Client: The target is the crossover junction endodeoxyribonuclease RuvC from Candidatus Paceibacterota, possibly one domain of it: MPKKPEVILGIDPGYDRVGWAVGVALRNQWQLIHYGVIQTDRALPLTERYQSLTNQLTTLIKTHSPQIAVIESLFFFKNQKTALKVSEARGVIIKTCLTHNLKIAEFTPLQIKQAVTGYGRADKKSVEKMVRLQLKLTDRKIIDDAIDALAIMLTYRVQNKLLNPKAVA

The starting design is a 66-residue minibinder: MKSKELKKILKKFAKLFKKLGVSISVSETEDGPTLHFDGNVNVSKEEQKLRKELVKEIVKYFEENA

Consultant: All structures and binding outcomes here are computed predictions, and none is an experimental measurement.

Client: The first trial makes L10W and I58L in the starting binder, our reference. L10, in helix 1, touches the target's Q31, and I58, in helix 2, lies against the target's V24, Q31 and I33. What is the impact on binding?

Consultant: Predicted binding strength decreases, and the variant has no reliable placement on the target. Tryptophan adds bulk and leucine moves a branch point, so either might disturb the fit around the target's Q31.

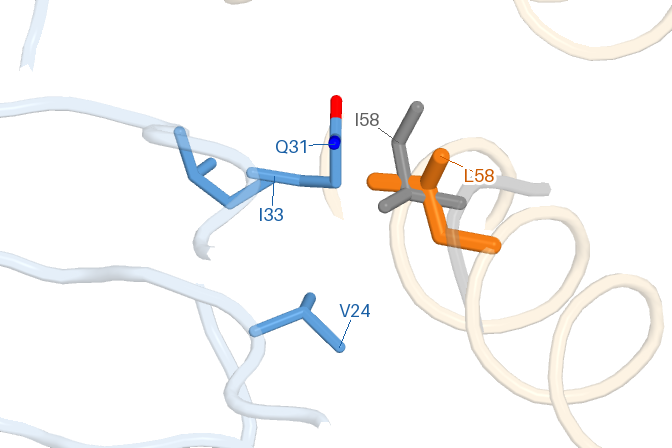
I58L beside the target's V24, Q31 and I33, with the old side chain gray, the new one orange and target residues blue. Throughout, dashed lines are the polar contacts of just the one model drawn; the description keeps to bonds found in a majority of the models.

Client: Next come N42K, K52R and V55R. Loop residue N42 grazes the target's Q56. In helix 2, K52 meets the target's T63, and V55 its V7, I33 and H64. Do these mutations reduce binding?

Consultant: Yes, the prediction is weaker binding, with an uncertain pose. V55R is a plausible cause, since it puts a long, charged side chain into a largely nonpolar spot.

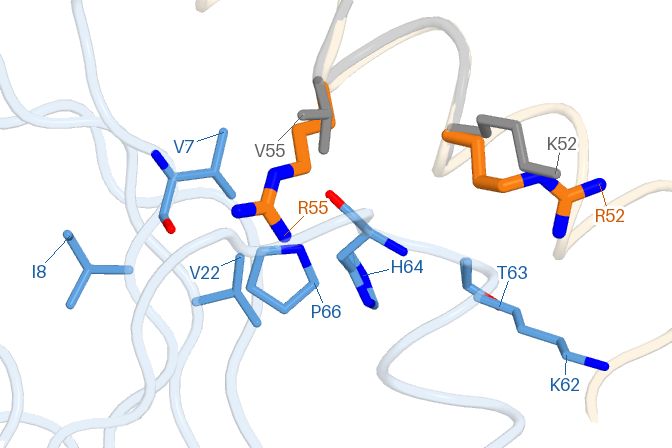
V55R and K52R overlaid on the reference pose, near the target's V7, T63 and H64.

Client: Loop residue V41 rests on the target's W20, Q56 and L60, and L54, in helix 2, on its I33. Is V41A with L54A better, worse or a tie?

Consultant: Worse, as modelled, and no dependable complex emerges. Both mutations shorten hydrophobic side chains, which probably leaves the target's nonpolar surface less well covered.

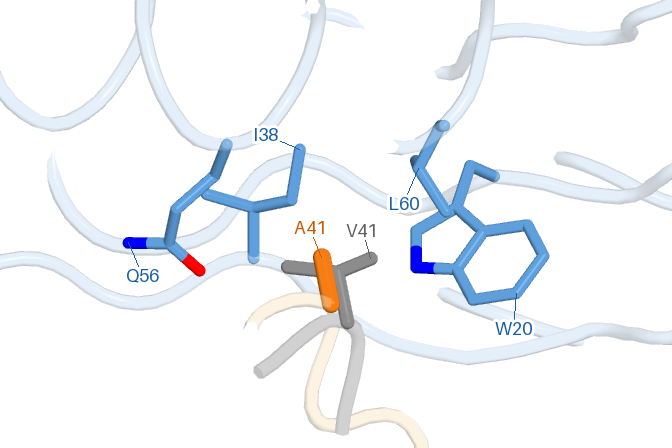
V41A with the target's W20, I38, Q56 and L60.

Client: Loop residue G39 skims the target's W20 and H34 through V37. In helix 2, Q48 skims the target's T59 and T63, and K52 contacts T63. Following G39T, Q48V and K52L, how does the binder compare?

Consultant: It is predicted to bind worse than the reference, without a settled position. Glycine may allow a close approach or a backbone turn that threonine cannot, though the helix mutations could also be responsible.

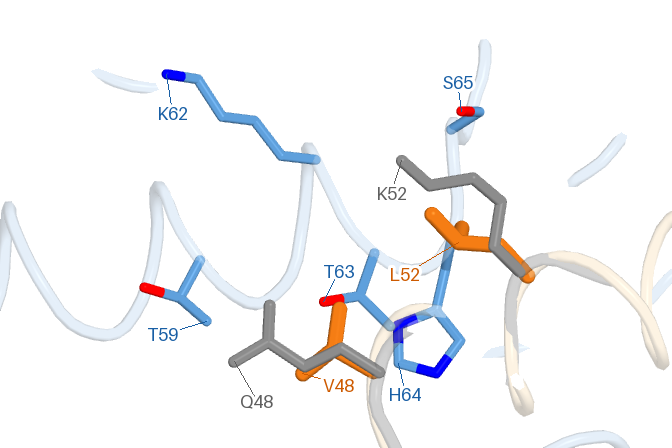
K52L and Q48V overlaid on the reference pose, near the target's T59 and T63.

Client: L16 and K18 in helix 1 and P33 in strand 2 have no lasting contact with the target. What do L16K, K18R and P33F do?

Consultant: Computed binding strength falls, and the pose is unreliable. The contacts don't explain this, although replacing a leucine or a proline could affect the binder's own fold.

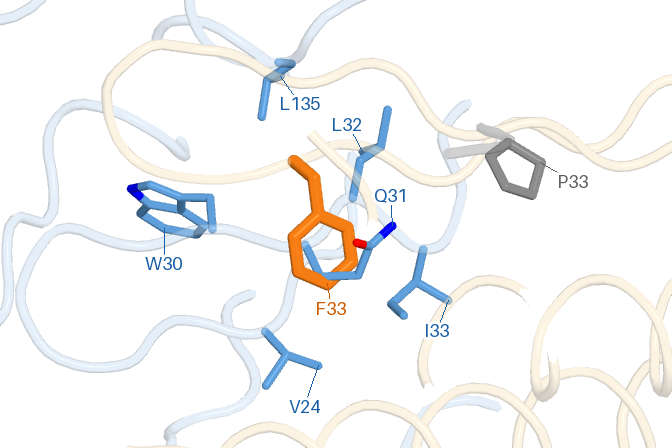
P33F overlaid on the reference pose, near the target's W30, Q31 and L32.

Client: In helix 2, L54 touches the target's I33, and E63 its P5. Do L54F and E63L reduce binding?

Consultant: Yes, in the prediction they do, leaving no trustworthy pose. Extra hydrophobicity is not enough here: the ring may crowd the target's I33, or the helix end may prefer a polar residue.

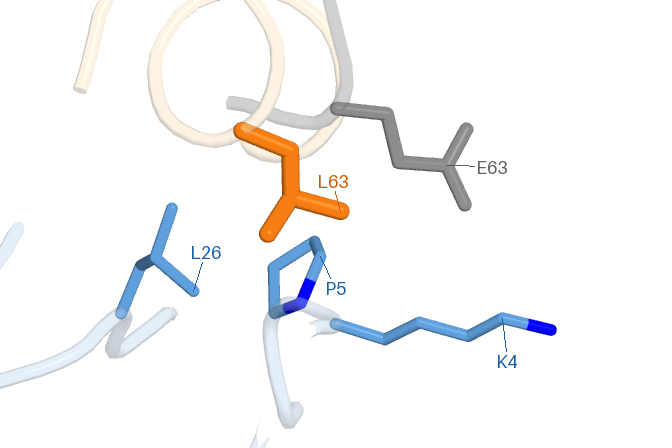
E63L overlaid on the reference pose, by the target's K4, P5 and L26.

Client: H36, in strand 2, contacts the target's L137. R51, in helix 2, hydrogen-bonds to the target's H34 and shares its T63 with the binder's K52. How would you tag H36Y, R51T and K52L?

Consultant: Worse, by prediction, with the binder's placement in doubt. Threonine may be too short to span the target's H34 and T63, but the three mutations can't be separated.

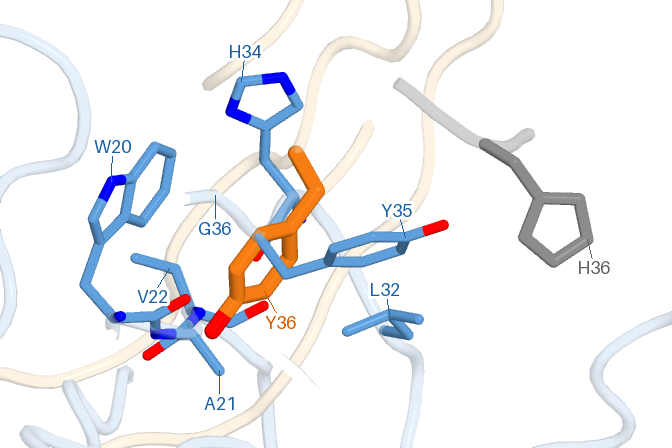
H36Y overlaid on the reference pose, near the target's L32, H34 and Y35.

Client: The loop's F37 leans on the target's H34, as does the binder's R51. Following F37Y and R51S, how does the variant compare?

Consultant: It is expected to bind worse than the reference, and no clear binding mode appears. An added hydroxyl and a much shorter side chain may together unsettle the packing around the target's H34.

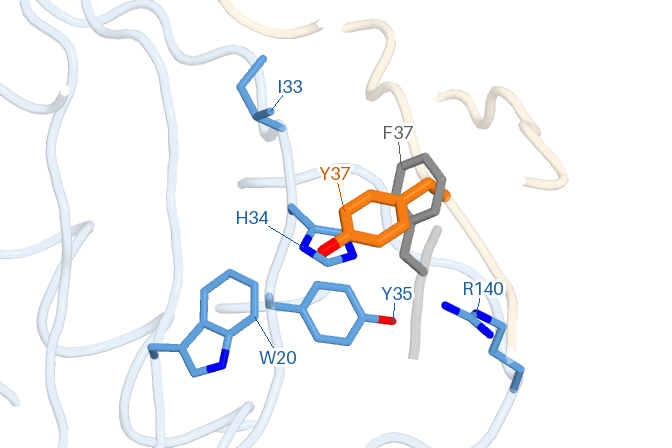
F37Y overlaid on the reference pose, near the target's W20, H34 and Y35.

Client: K2, at the binder's start, sits near the target's similarly charged K136, which T34 in strand 2 also brushes. S25, in strand 1, has no regular partner. What is the impact of K2N, S25I and T34N?

Consultant: Predicted binding weakens, and the pose is unresolved. Removing a possible repulsion does not rescue this combination, and these sparse contacts leave the loss unexplained.

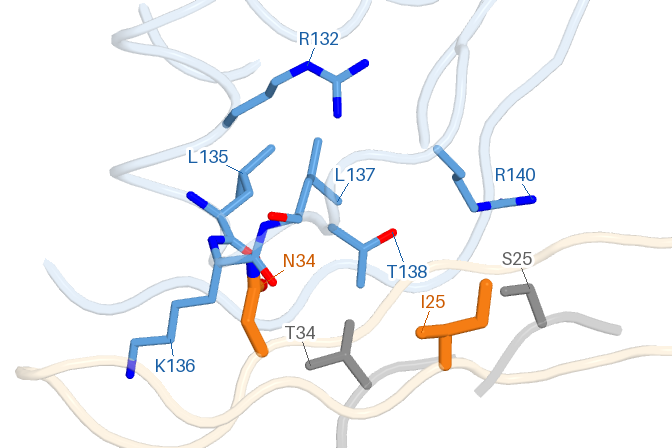
S25I and T34N overlaid on the reference pose, near the target's K136, L137 and R140.

Client: R51T now comes with L54M. R51 reaches the target's H34 and T63, and L54 its I33. Does this pair reduce binding?

Consultant: Yes, modelled binding drops, with no convincing placement. Shortening position 51 is again a suspect, though flexible methionine may also fit less snugly than leucine.

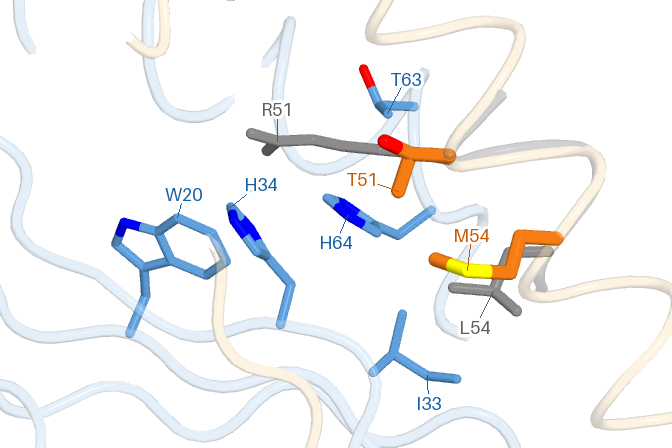
R51T and L54M overlaid on the reference pose, near the target's I33, H34 and T63.

Client: Take H36F, D38Q and L54I. H36 touches the target's L137, L54 touches its I33, and loop residue D38 has no persistent contact. Better, worse or tie?

Consultant: Worse in the prediction, and the pose is doubtful. Phenylalanine lacks histidine's hydrogen-bonding nitrogens, and isoleucine changes the shape offered to the target's I33. Either could matter.

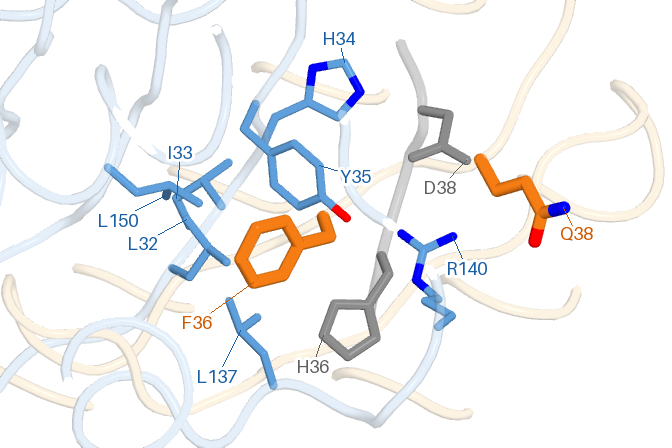
H36F and D38Q overlaid on the reference pose, near the target's Y35, L137 and R140.

Client: L10 lies against the target's Q31, and H36 against its L137. Following L10S and H36W, how does the binder fare?

Consultant: Its computed binding is worse than the reference's, with no secure pose. Serine gives up hydrophobic packing, while tryptophan, like the other larger rings tried at 36, may be too bulky.

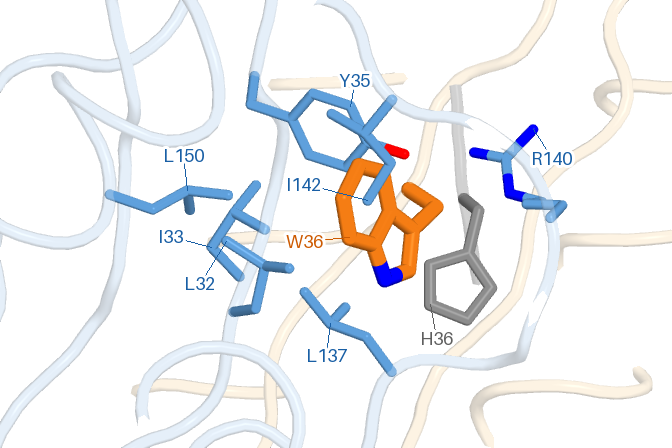
H36W overlaid on the reference pose, near the target's Y35, L137 and R140.

Client: D38 is mostly clear of the target, V41 sits on its W20, Q56 and L60, and Q48 only grazes its T59 and T63. What do D38E, V41T and Q48I do?

Consultant: Binding strength is predicted to decrease, and the complex is poorly defined. Threonine keeps valine's shape but brings a hydroxyl to a mostly hydrophobic patch, which may be costly.

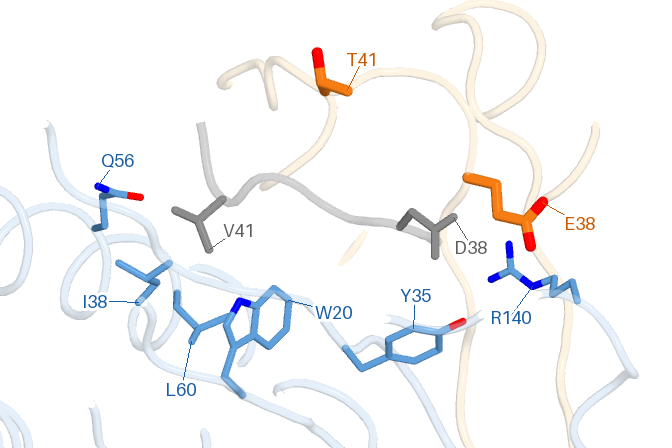
V41T and D38E overlaid on the reference pose, near the target's W20, L60 and R140.

Client: Neither S25 in strand 1 nor E30 in the following loop keeps a contact with the target. Do S25E and E30K reduce binding?

Consultant: No, they greatly increase predicted binding, and both carry forward into a new reference. E25 forms a salt bridge with the target's R140, while K30 stays unengaged. The binder's V41 also reaches the target's T59, and R51 loses its hydrogen bond to the target's H34. The new charge pair is the likeliest explanation, though E30K may contribute indirectly.

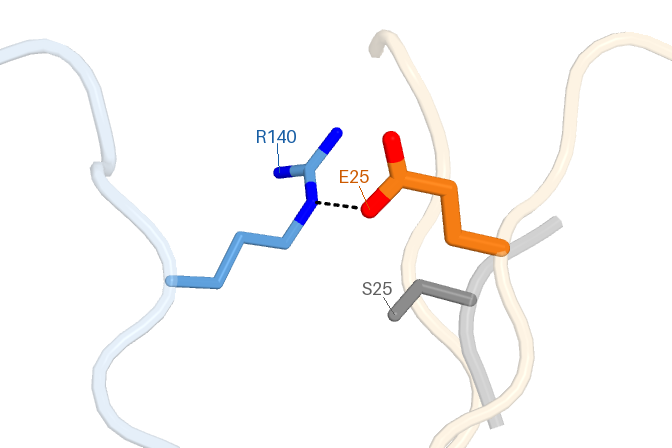
S25E with the target's R140.

Client: Now E25 pairs with the target's R140, G39 skims its W20 and Y35 through V37, and K52 touches its T63. How would you tag E25Y, G39L and K52Y?

Consultant: Far worse, as predicted, with no reliable pose. Tyrosine cannot form the salt bridge, and leucine may not fit where glycine approaches the target.

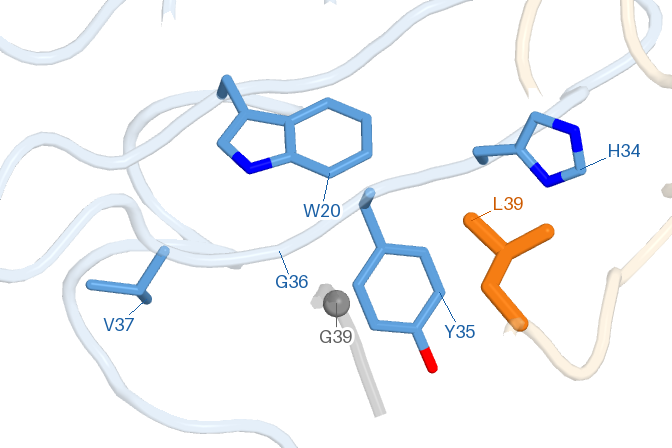
G39L overlaid on the reference pose, by the target's W20 and H34 through V37.

Client: E25 and loop residue D31 form salt bridges with the target's R140 and K136 respectively, and K52 meets its T63. Following E25M, D31N and K52R, how does the binder compare?

Consultant: It is modelled to bind far worse than the reference. M25 still lies against the target's R140, N31 just brushes its K136, and R52 keeps the contact with its T63. Both salt bridges are gone, which suggests that this basic patch needs opposite charge as well as contact.

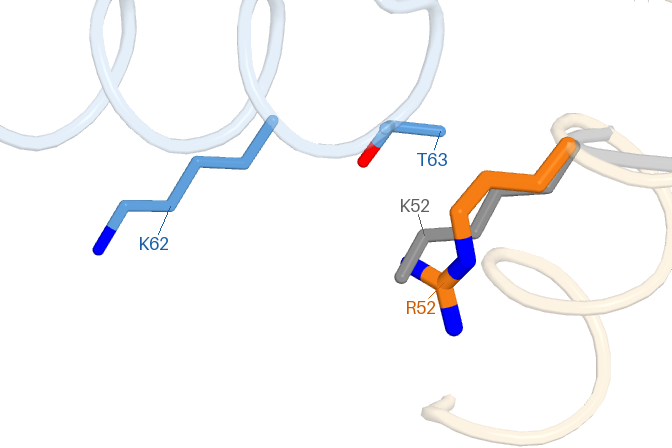
K52R beside the target's K62 and T63.

Client: M1, at the binder's tip, grazes the target's Q29. V41 contacts the target's W20, Q56, T59 and L60, and K52 its T63. What is the impact of M1I, V41I and K52E?

Consultant: Predicted binding strength falls sharply, and the placement becomes uncertain. Isoleucine may overfill valine's site, or the charge reversal at 52 may be to blame.

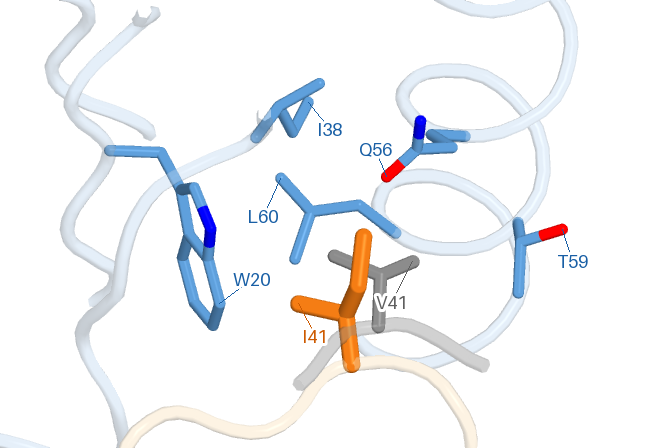
V41I with the target's W20, Q56, T59 and L60.

Client: Loop residues G32 and V43 have no stable target contacts, while R51 rests on the target's H34 and T63. Do G32R, V43M and R51H reduce binding?

Consultant: No, computed binding rises greatly, and all three join the reference. R32 hydrogen-bonds to the target's Q31 and W30 backbone and lies along its K136. M43 reaches the target's T63, and H51 retains both of arginine's contacts. The binder's H36 and F62 also pick up the target's Y35 and A25, respectively. The longer loop side chains probably extend the interface, but no single mutation can take the credit.

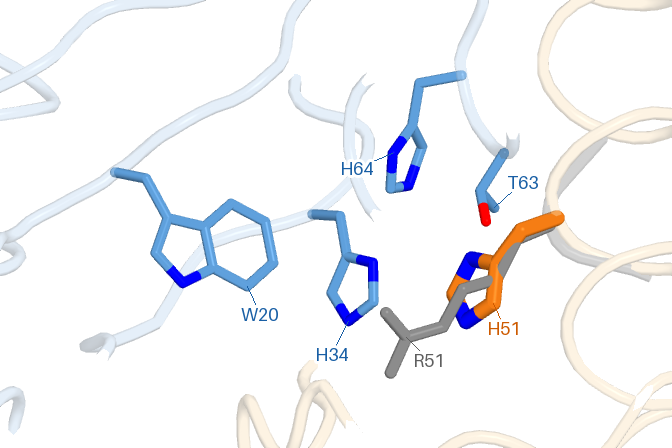
R51H with the target's W20, H34, T63 and H64.

Client: Loop residue S23 has no consistent target contact, and V59, in helix 2, touches the target's P5 and V24. Is S23N with V59I better, worse or a tie?

Consultant: Worse, by prediction. N23 remains unengaged, and I59 contacts the target's V7 instead. The binder's V55 loses that V7 contact and H36 loses the target's Y35, although E25 gains packing against the target's R140. The extra methyl group may nudge the helix out of its fit.

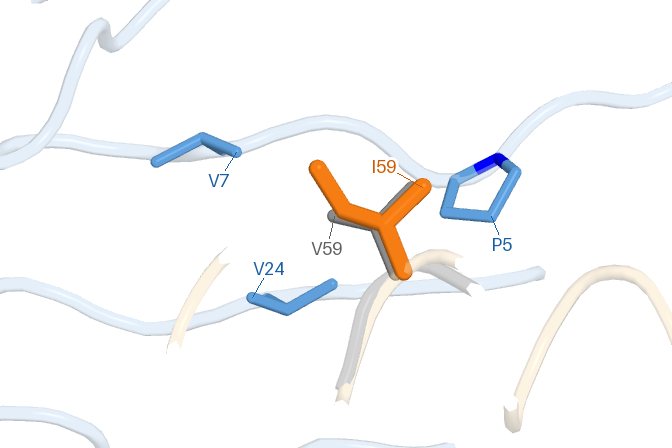
V59I with the target's P5, V7 and V24.

Client: Which design is best overall?

Consultant: The one carrying S25E, E30K, G32R, V43M and R51H. It is predicted to bind far better than the start, with a confidently modelled interface: MKSKELKKILKKFAKLFKKLGVSIEVSETKDRPTLHFDGNVNMSKEEQKLHKELVKEIVKYFEENA

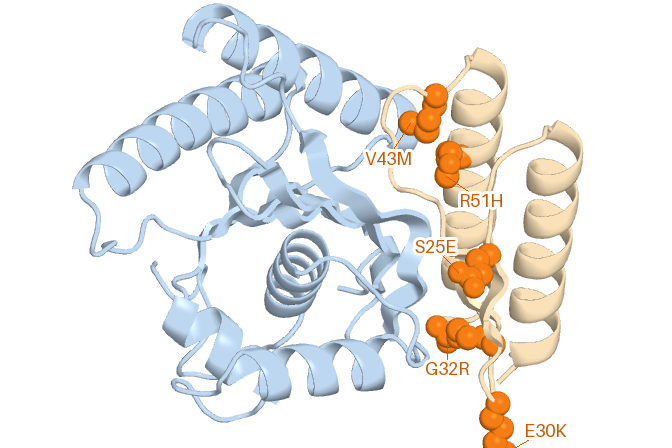
The final complex, with the target pale blue, the binder pale orange and side chains that differ from the start as orange spheres.

Client: What does this target want from a binder?

Consultant: The predictions favor a close-fitting hydrophobic face on helix 2, with L54, V55, I58, V59 and F62 covering the target's P5, V7, V24, L26 and I33. They also favor a compact nonpolar residue, V41, on the target's W20 and L60, and acidic residues at binder positions 25 and 31 to pair with the target's R140 and K136.

Around these, the favored design uses a long hydrogen-bond donor, R32, at the target's W30 and Q31. Its H36 hydrogen-bonds to the target's Y35, F37 and H51 rest on the target's H34, and M43, H51 and K52 gather around the target's T63.

The predictions argue against neutralizing the two acids, resizing the hydrophobic contacts or making them polar. They also disfavor larger rings at binder position 36, very short side chains at 51, and replacing G39 or K52. Every trial combines mutations, so these preferences for individual positions remain inferences.